# Side-chain swaps in a nanobody against a DUF86 protein

The target was a DUF86 domain-containing protein from Thermoactinomycetaceae.

Target sequence: MVYDVDVERIEKQLEHLEQCAIVLERLGEGPSNTEDRFALERALHLAVECMIDVGTAMIDGFIMRDPGGYLDIVDILLDEKVIDSKVGNRVKEHVHLRDRLVRYYTEVDLDELKPFLKDSGLYREFRVQVQDYLKREL

Starting nanobody, numbered sequentially rather than by an antibody scheme: QLQLVESGGGLVQAGGSMRLSCAASGFISKGIVGWHRQAPGKQRELVAKIYREKVRYDDSVKGRFTISRDNTKNTVYLQMNSLKVEDTAVYYCAAAKISDGRGRAYWGQGTQVTVSS

Structure prediction before any mutation:
Amino acid sequence: MVYDVDVERIEKQLEHLEQCAIVLERLGEGPSNTEDRFALERALHLAVECMIDVGTAMIDGFIMRDPGGYLDIVDILLDEKVIDSKVGNRVKEHVHLRDRLVRYYTEVDLDELKPFLKDSGLYREFRVQVQDYLKREL
Amino acid sequence: QLQLVESGGGLVQAGGSMRLSCAASGFISKGIVGWHRQAPGKQRELVAKIYREKVRYDDSVKGRFTISRDNTKNTVYLQMNSLKVEDTAVYYCAAAKISDGRGRAYWGQGTQVTVSS
């Protein structure tokens, strides 16, 4: 079913993004075994999918311009001031990592993943900025 | 809580025109308002929506239907021209707003539009 803006979908995805943030925090300085490595990779991948899905729902709901892909979805959210440049620029780095995880998953090593462990706060900032936008515009 | 009341439905010949109104009990100048329809045996689908000065239409009605808003009357309209039998449905007005810190969808009761050939 298509709503005018699917706020329930947005909130559901933001709740799942919080779960991704919790996984990053539980892993601390990094995974010590294969299972934790897979959990890290999946959490980073899912976090991007959640943020992109939120962006898609925002674009559709608020009749923003049509996106060309994941990076363009982030640009639209920046242009519409849903998120600020600090959040948007770092989310784009997560999108690039997601591309690596999908396309070159056997070549992504732990050193490439570790810099992203600190970004649980980013996911929460994204959630707050989206929620603030909804409060202002609805 | 916001209440929405649709009016203007009825029976019309194919090729004809009809104007639906959605009167709101509160301010809807902010937020997103849309018209949806549900034909017999089908899922409810978005027909048109309006947010500020921006509008979007389903491809099946583009060029035939026009959504508009009169903020002084808290009313949203759907002008339906060149009506087809396939446009027969119950038409619902809906609004998305923040209530108690959460997004809420508000729906009217619906108005029947029947297009006869």

All structures and changes in binding were computed predictions, not measurements.

## Design 1: p.Gly34Lys, p.Ile50Tyr, p.Ala96Leu

In the starting nanobody, the first reference, Gly34 (CDR1) had no stable target contact, while Ile50 (CDR2) and Ala96 (CDR3) grazed target Ile63 and Leu138, respectively. Together the swaps were predicted to be strongly deleterious. No reliable binding pose emerged; three larger side chains may have crowded the interface or the nanobody itself.

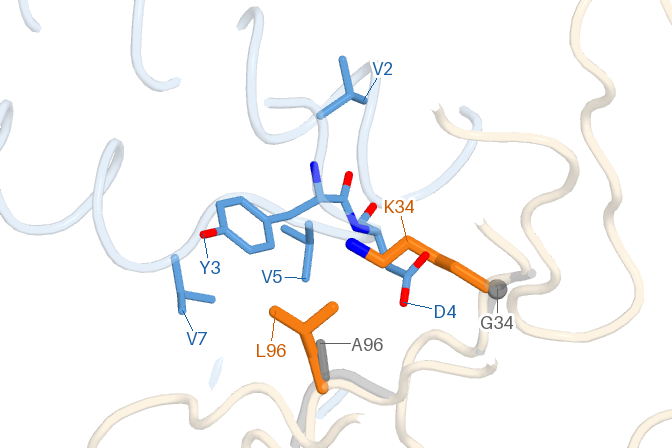
Swaps p.Ala96Leu and p.Gly34Lys are overlaid on the reference pose near target Tyr3, Asp4 and Val5, with old side chains gray, new ones orange and target residues blue. These views use one predicted model apiece and draw its polar contacts as dashes; only those that persist from model to model count as bonds in the text.

## Design 2: p.Arg56Tyr

Arg56 in CDR2 formed a salt bridge and a backbone hydrogen bond with target Asp60, and lay against target Ile63. Tyrosine was predicted to be highly deleterious, leaving the complex poorly defined. A neutral ring probably could not replace a positive charge beside that carboxylate.

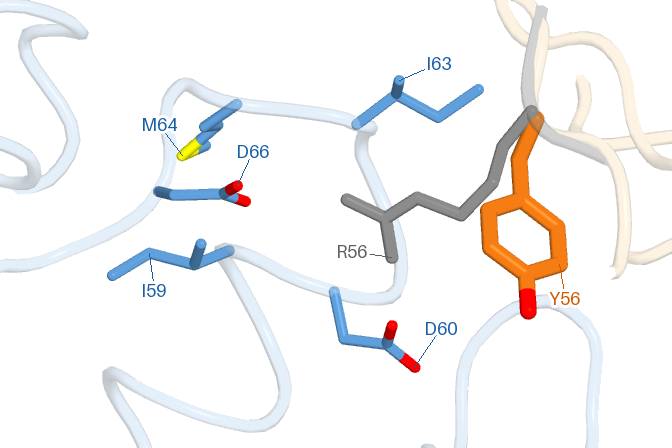
The p.Arg56Tyr swap is overlaid on the reference pose beside target Asp60, Ile63 and Asp66.

## Design 3: p.Tyr51Gln, p.Arg56Lys, p.Arg104Tyr

Tyr51 (CDR2) rested against target Phe62 and Glu137, hydrogen-bonding to the latter. Arg56 held target Asp60 and Ile63, while Arg104 (CDR3) had no consistent partner. The combination was predicted to be severely deleterious and gave no dependable pose. Losing the aromatic ring at 51 or the branched guanidinium at 56 could have been responsible.

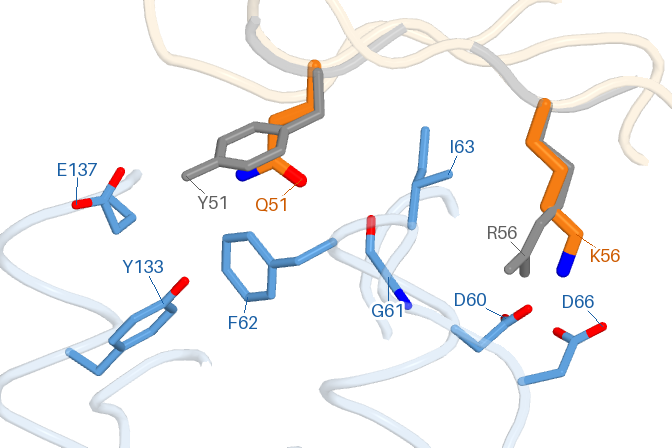
Swaps p.Tyr51Gln and p.Arg56Lys are placed on the reference pose near target Asp60, Phe62 and Glu137.

## Design 4: p.Val55Thr, p.Lys97Leu, p.Gly103Ile

Val55 in CDR2 only brushed target Ile63, as Lys97 and Gly103 in CDR3 did target Leu138 and Val7. This set was predicted to be beneficial and became the reference.

Thr55 and Leu97 remained peripheral, but Ile103 settled against target Val7, Leu134 and Leu138. Covering that hydrophobic patch plausibly helped, although no swap was tested alone. Binder Tyr51, Lys54 and Arg56 also gained hydrogen bonds to the backbone of target Glu137, Phe62 and Met64, respectively. Binder Lys49 lost its packing against target Asp4, and binder Ile98 against target Leu134.

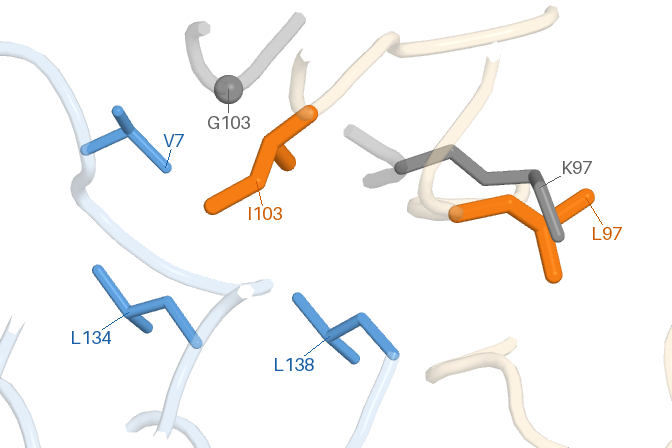
Swaps p.Gly103Ile and p.Lys97Leu are shown with target Val7, Leu134 and Leu138.

## Design 5: p.Lys30Val, p.Ile32Tyr, p.Ile103Met

In CDR1, Lys30 hydrogen-bonded to the backbone of target Arg136 and touched Leu138, while Ile32 sat among target Asp4, Val5, Phe62 and Leu138. Ile103 covered the hydrophobic patch. Replacing all three was predicted to be strongly deleterious. With no trustworthy pose the cause stayed open, though tyrosine may have been too bulky at 32.

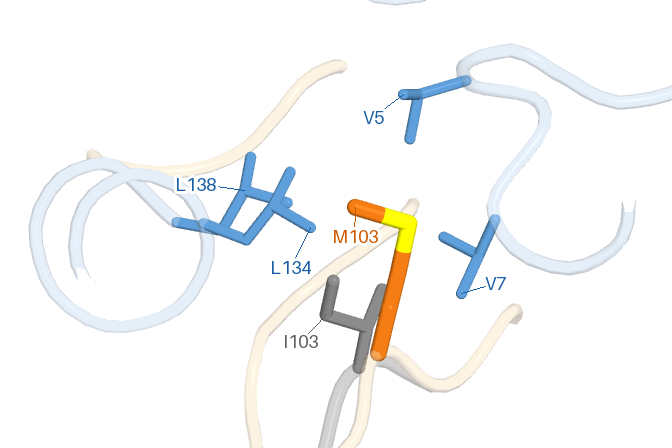
The p.Ile103Met swap is overlaid on the reference pose near target Val7, Leu134 and Leu138.

## Design 6: p.Ile32Leu

This swap moved a single methyl branch in the residue that touched target Asp4, Val5, Phe62 and Leu138. It was predicted to be highly deleterious, and the nanobody could not be placed with confidence. With these neighbours, shape apparently mattered beyond hydrophobicity.

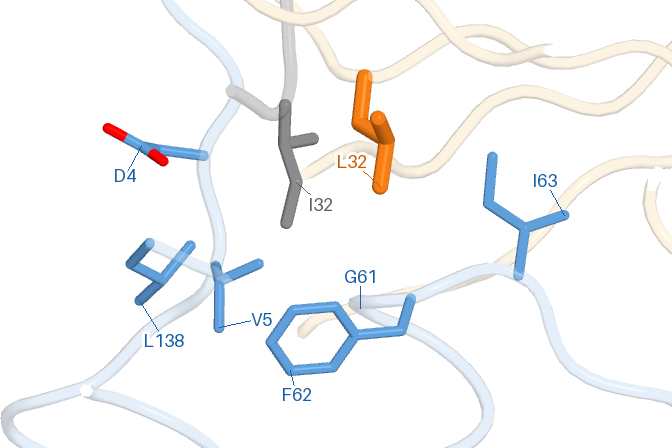
The p.Ile32Leu swap is shown among target Asp4, Val5, Phe62 and Leu138.

## Design 7: p.Lys54Asn

Lys54 in CDR2 lay along target Ile63 and hydrogen-bonded to the backbone of target Phe62. Asparagine was predicted to be deleterious. It kept the packing but lost the hydrogen bond, probably because it was too short to reach.

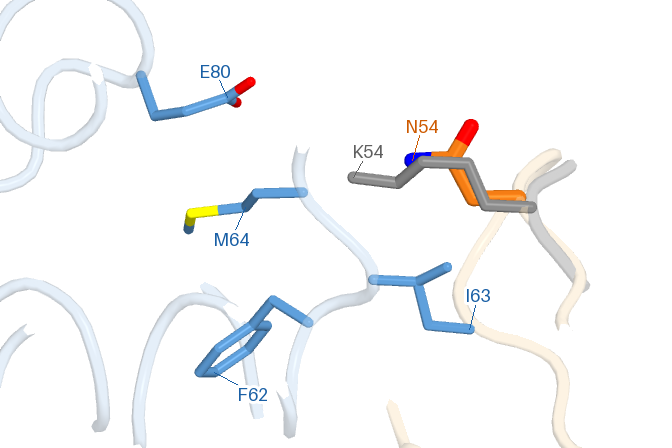
The p.Lys54Asn swap appears beside target Phe62, Ile63 and Glu80.

## Design 8: p.Lys54Arg

The same lysine, in contact with target Phe62 and Ile63, was changed to arginine. Predicted to be beneficial, this design took over as the reference. Arg54 kept both contacts and added a salt bridge to target Glu80, although binder Tyr51 lost its bond to the backbone of target Glu137. The longer side chain and broad guanidinium probably let one residue serve two polar partners.

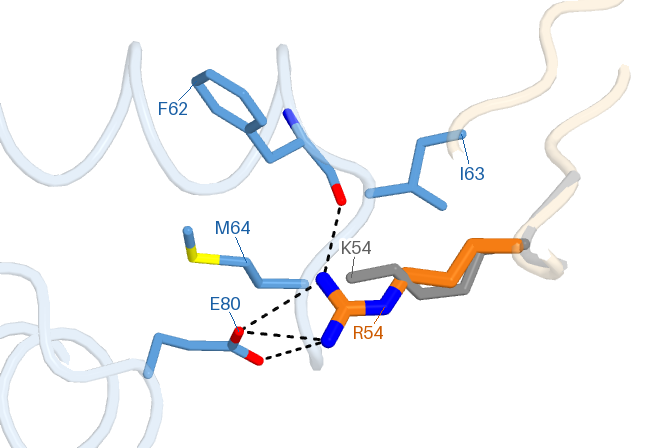
The p.Lys54Arg swap appears beside target Phe62, Ile63 and Glu80.

## Design 9: p.Ile32Met, p.Tyr51Trp, p.Ile98Pro

Ile32 occupied its site by target Val5 and Phe62, Tyr51 engaged target Phe62 and Glu137, and Ile98 (CDR3) leaned on target Lys135 and Leu138. The trio was predicted to be severely deleterious, with no well-defined complex. Altered packing at 32, a larger ring at 51 or a proline-constrained CDR3 could each have contributed.

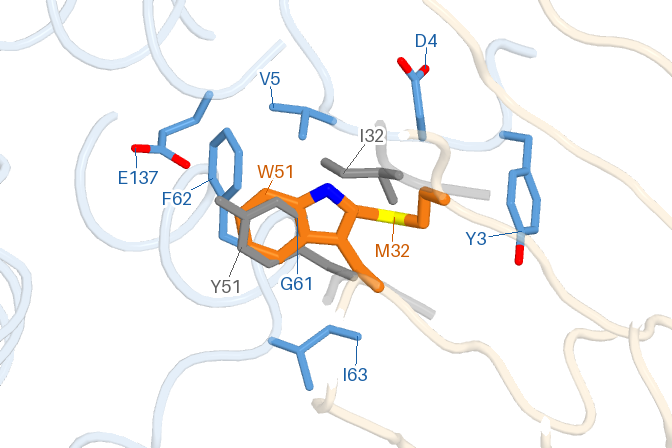
Swaps p.Ile32Met and p.Tyr51Trp are shown with target Val5, Phe62 and Glu137.

## Design 10: p.Arg54Val

Arg54 linked target Phe62, Ile63 and Glu80. Valine in its place was predicted to be strongly deleterious, and no convincing pose remained. Short and nonpolar, it could supply neither the hydrogen bond nor the salt bridge, which likely explained the drop.

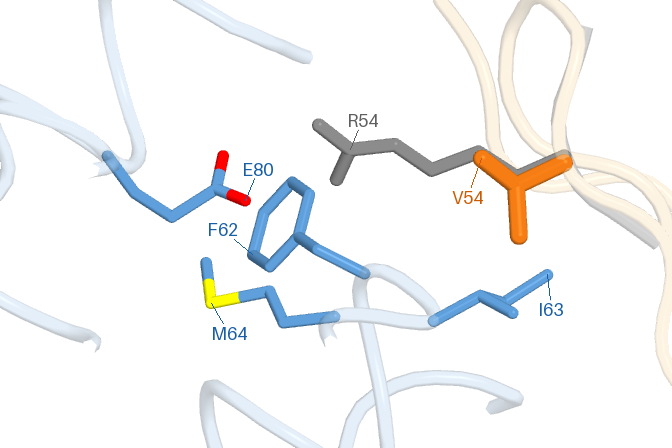
The p.Arg54Val swap is overlaid on the reference pose near target Phe62, Ile63 and Glu80.

## Design 11: p.Tyr51Asn

Tyr51 packed against target Phe62 and hydrogen-bonded to target Glu137. Shrinking it to asparagine was predicted to be deleterious. Asn51 only skimmed target Phe62 and Ile63. A new main-chain hydrogen bond between binder Gly31 and target Glu137 apparently did not make up for the ring's contacts.

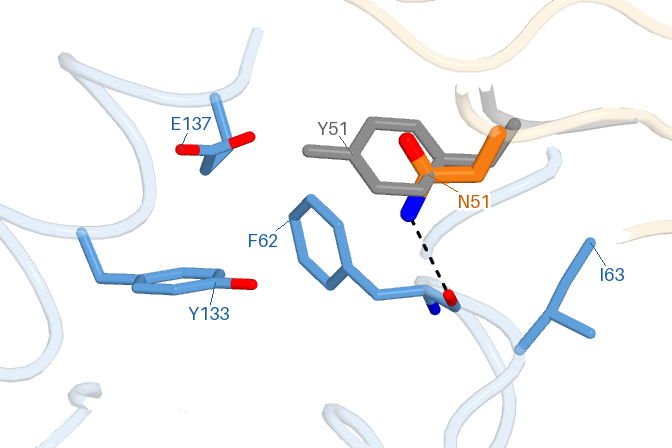
The p.Tyr51Asn swap is shown with target Phe62, Ile63 and Glu137.

## Design 12: p.Ile32Leu, p.Tyr51Phe, p.Ile98Phe

Ile32 touched target Asp4, Val5, Phe62 and Leu138; Tyr51 met target Phe62 and Glu137; and Ile98 met target Lys135 and Leu138. The net effect was predicted to be neutral, so the reference stayed.

Leu32 retained only Asp4 and Val5, Phe51 packed against both former partners without the hydrogen bond, and Phe98 kept the old contacts. Binder Lys49 lost a salt bridge to target Asp60. Because p.Ile32Leu alone had fared so poorly, the phenylalanines or the inherited Arg54 may have compensated, but the contacts did not show how.

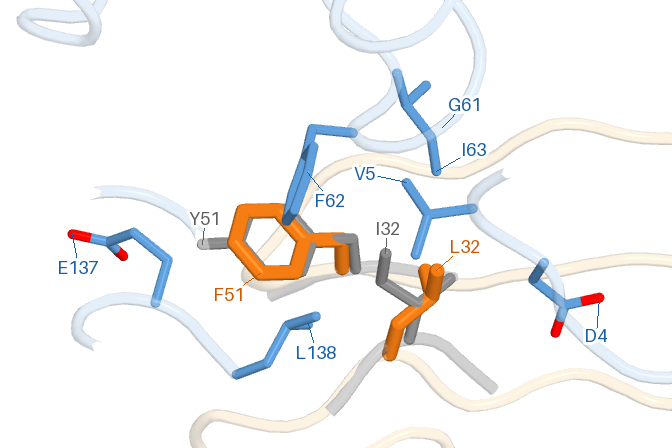
Swaps p.Ile32Leu and p.Tyr51Phe appear with target Asp4, Val5, Phe62 and Glu137.

## Design 13: p.Arg54Phe

An aromatic ring replaced the arginine that contacted target Phe62, Ile63 and Glu80. The swap was predicted to be highly deleterious, and the binding mode became uncertain. Size without charge or hydrogen-bond donors seemed insufficient here.

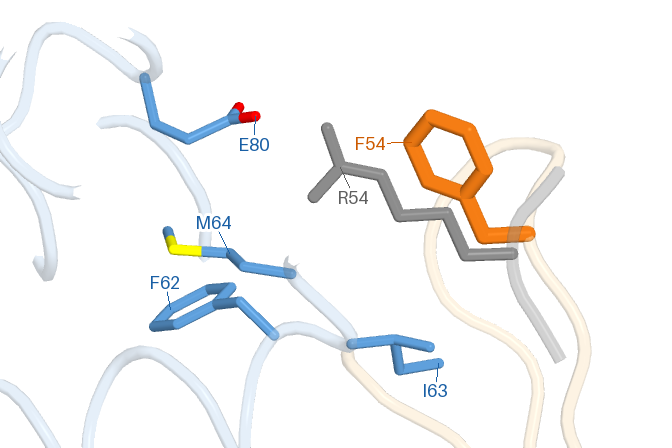
The p.Arg54Phe swap is shown near target Phe62, Ile63 and Glu80.

## Design 14: p.Ile32Thr, p.Leu97Val, p.Ile103Val

Ile32 bridged target Asp4, Val5, Phe62 and Leu138, Leu97 grazed target Leu138, and Ile103 covered target Tyr3, Val7, Leu134 and Leu138. Trimming all three was predicted to be strongly deleterious. Thr32 kept only Val5 and Val103 only Val7, while Val97 stayed marginal. Reduced hydrophobic packing at 32, 103 or both was the likely cause.

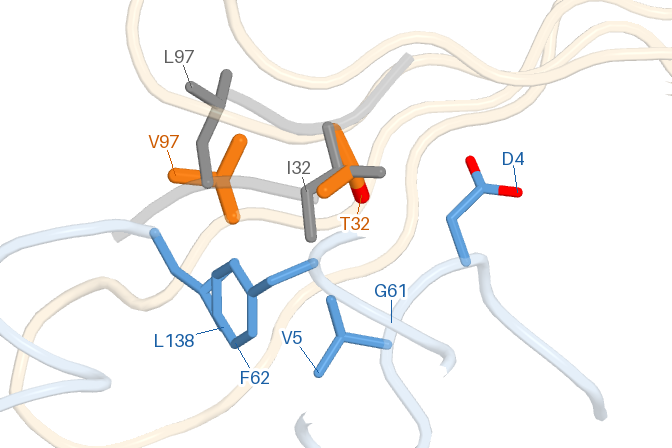
Swaps p.Ile32Thr and p.Leu97Val are shown with target Val5, Phe62 and Leu138.

## Design 15: p.Ile98Met

Ile98 in CDR3 rested on target Lys135 and Leu138, at the end of a helix. Methionine was predicted to be beneficial and was carried into the reference. It kept both contacts and also reached target Leu134, probably thanks to its longer, flexible chain. Elsewhere, binder Lys30 gained packing against target Leu138, Tyr51 recovered its bond to the backbone of target Glu137, and the binder's Gly34 backbone lost a hydrogen bond to target Asp4.

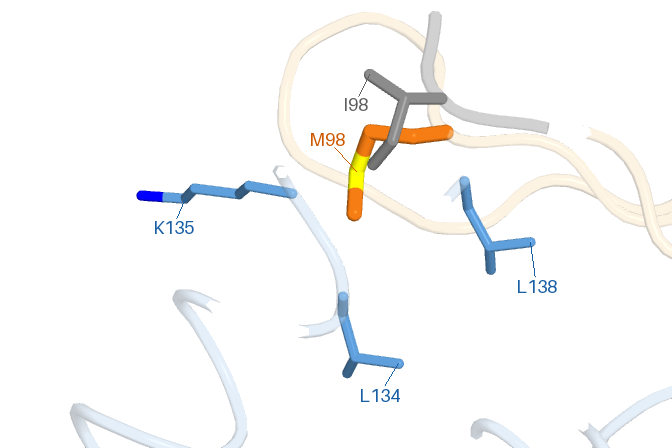
The p.Ile98Met swap appears with target Leu134, Lys135 and Leu138.

## Design 16: p.Ile32Met

Ile32 now touched target Asp4, Val5, Gly61, Phe62 and Leu138. Here methionine was predicted to be severely deleterious. It touched the same residues, so the contacts did not explain the result; a looser fit or the cost of ordering a flexible chain may have contributed.

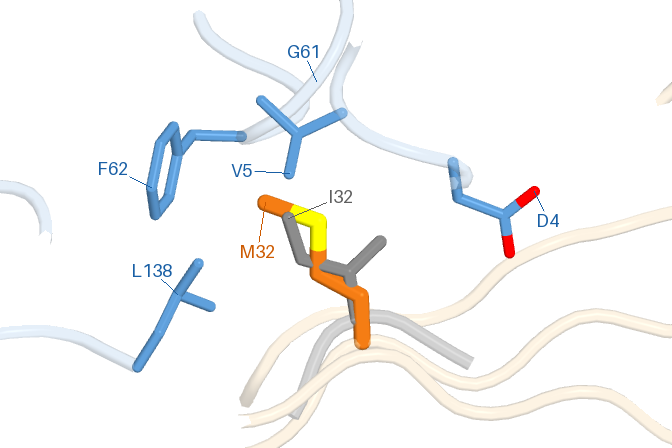
The p.Ile32Met swap is shown among target Asp4, Val5, Gly61, Phe62 and Leu138.

## What this target wants from a binder

Design 15 ranked highest, with predicted binding far better than the start's. It carried p.Lys54Arg, p.Val55Thr, p.Lys97Leu, p.Ile98Met and p.Gly103Ile.

Its sequence: QLQLVESGGGLVQAGGSMRLSCAASGFISKGIVGWHRQAPGKQRELVAKIYRERTRYDDSVKGRFTISRDNTKNTVYLQMNSLKVEDTAVYYCAAALMSDGRIRAYWGQGTQVTVSS

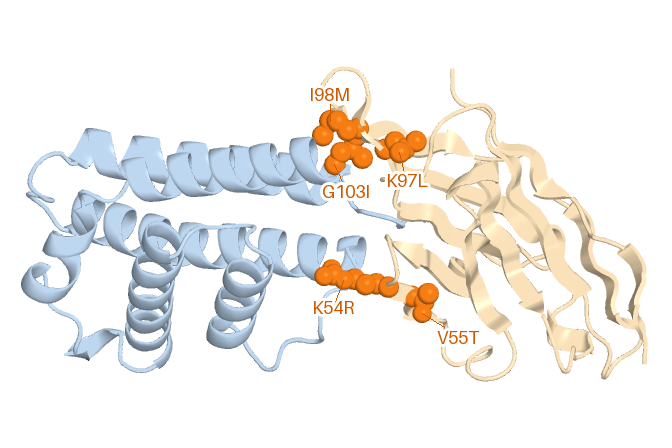
The whole complex is shown with the target pale blue, the binder pale orange and side chains that differ from the start as orange spheres.

In CDR2, the predictions favored long, positive side chains that lay against target Ile63 while reaching carboxylates and backbone groups. Lys49 paired with target Asp60, Arg54 with target Glu80, and Arg56 with target Asp60 and Asp66. Nearby, Arg52 paired with target Glu137, and an aromatic ring at 51 appeared to suit target Phe62.

Around target Leu138, the predictions favored well-fitted hydrophobic side chains: isoleucine at 32, methionine at 98 and, on evidence from combined swaps only, isoleucine at 103. Binder Lys30 and framework His36 added hydrogen bonds to the target's Arg136 backbone and Asp4, respectively.

The predictions argued against uncharged residues at 54 or 56, a small polar residue at 51, and enlarging 34, 50 and 96 together. They also favored leaving Ile32 alone, since its replacement was tolerated only once, as leucine alongside other swaps.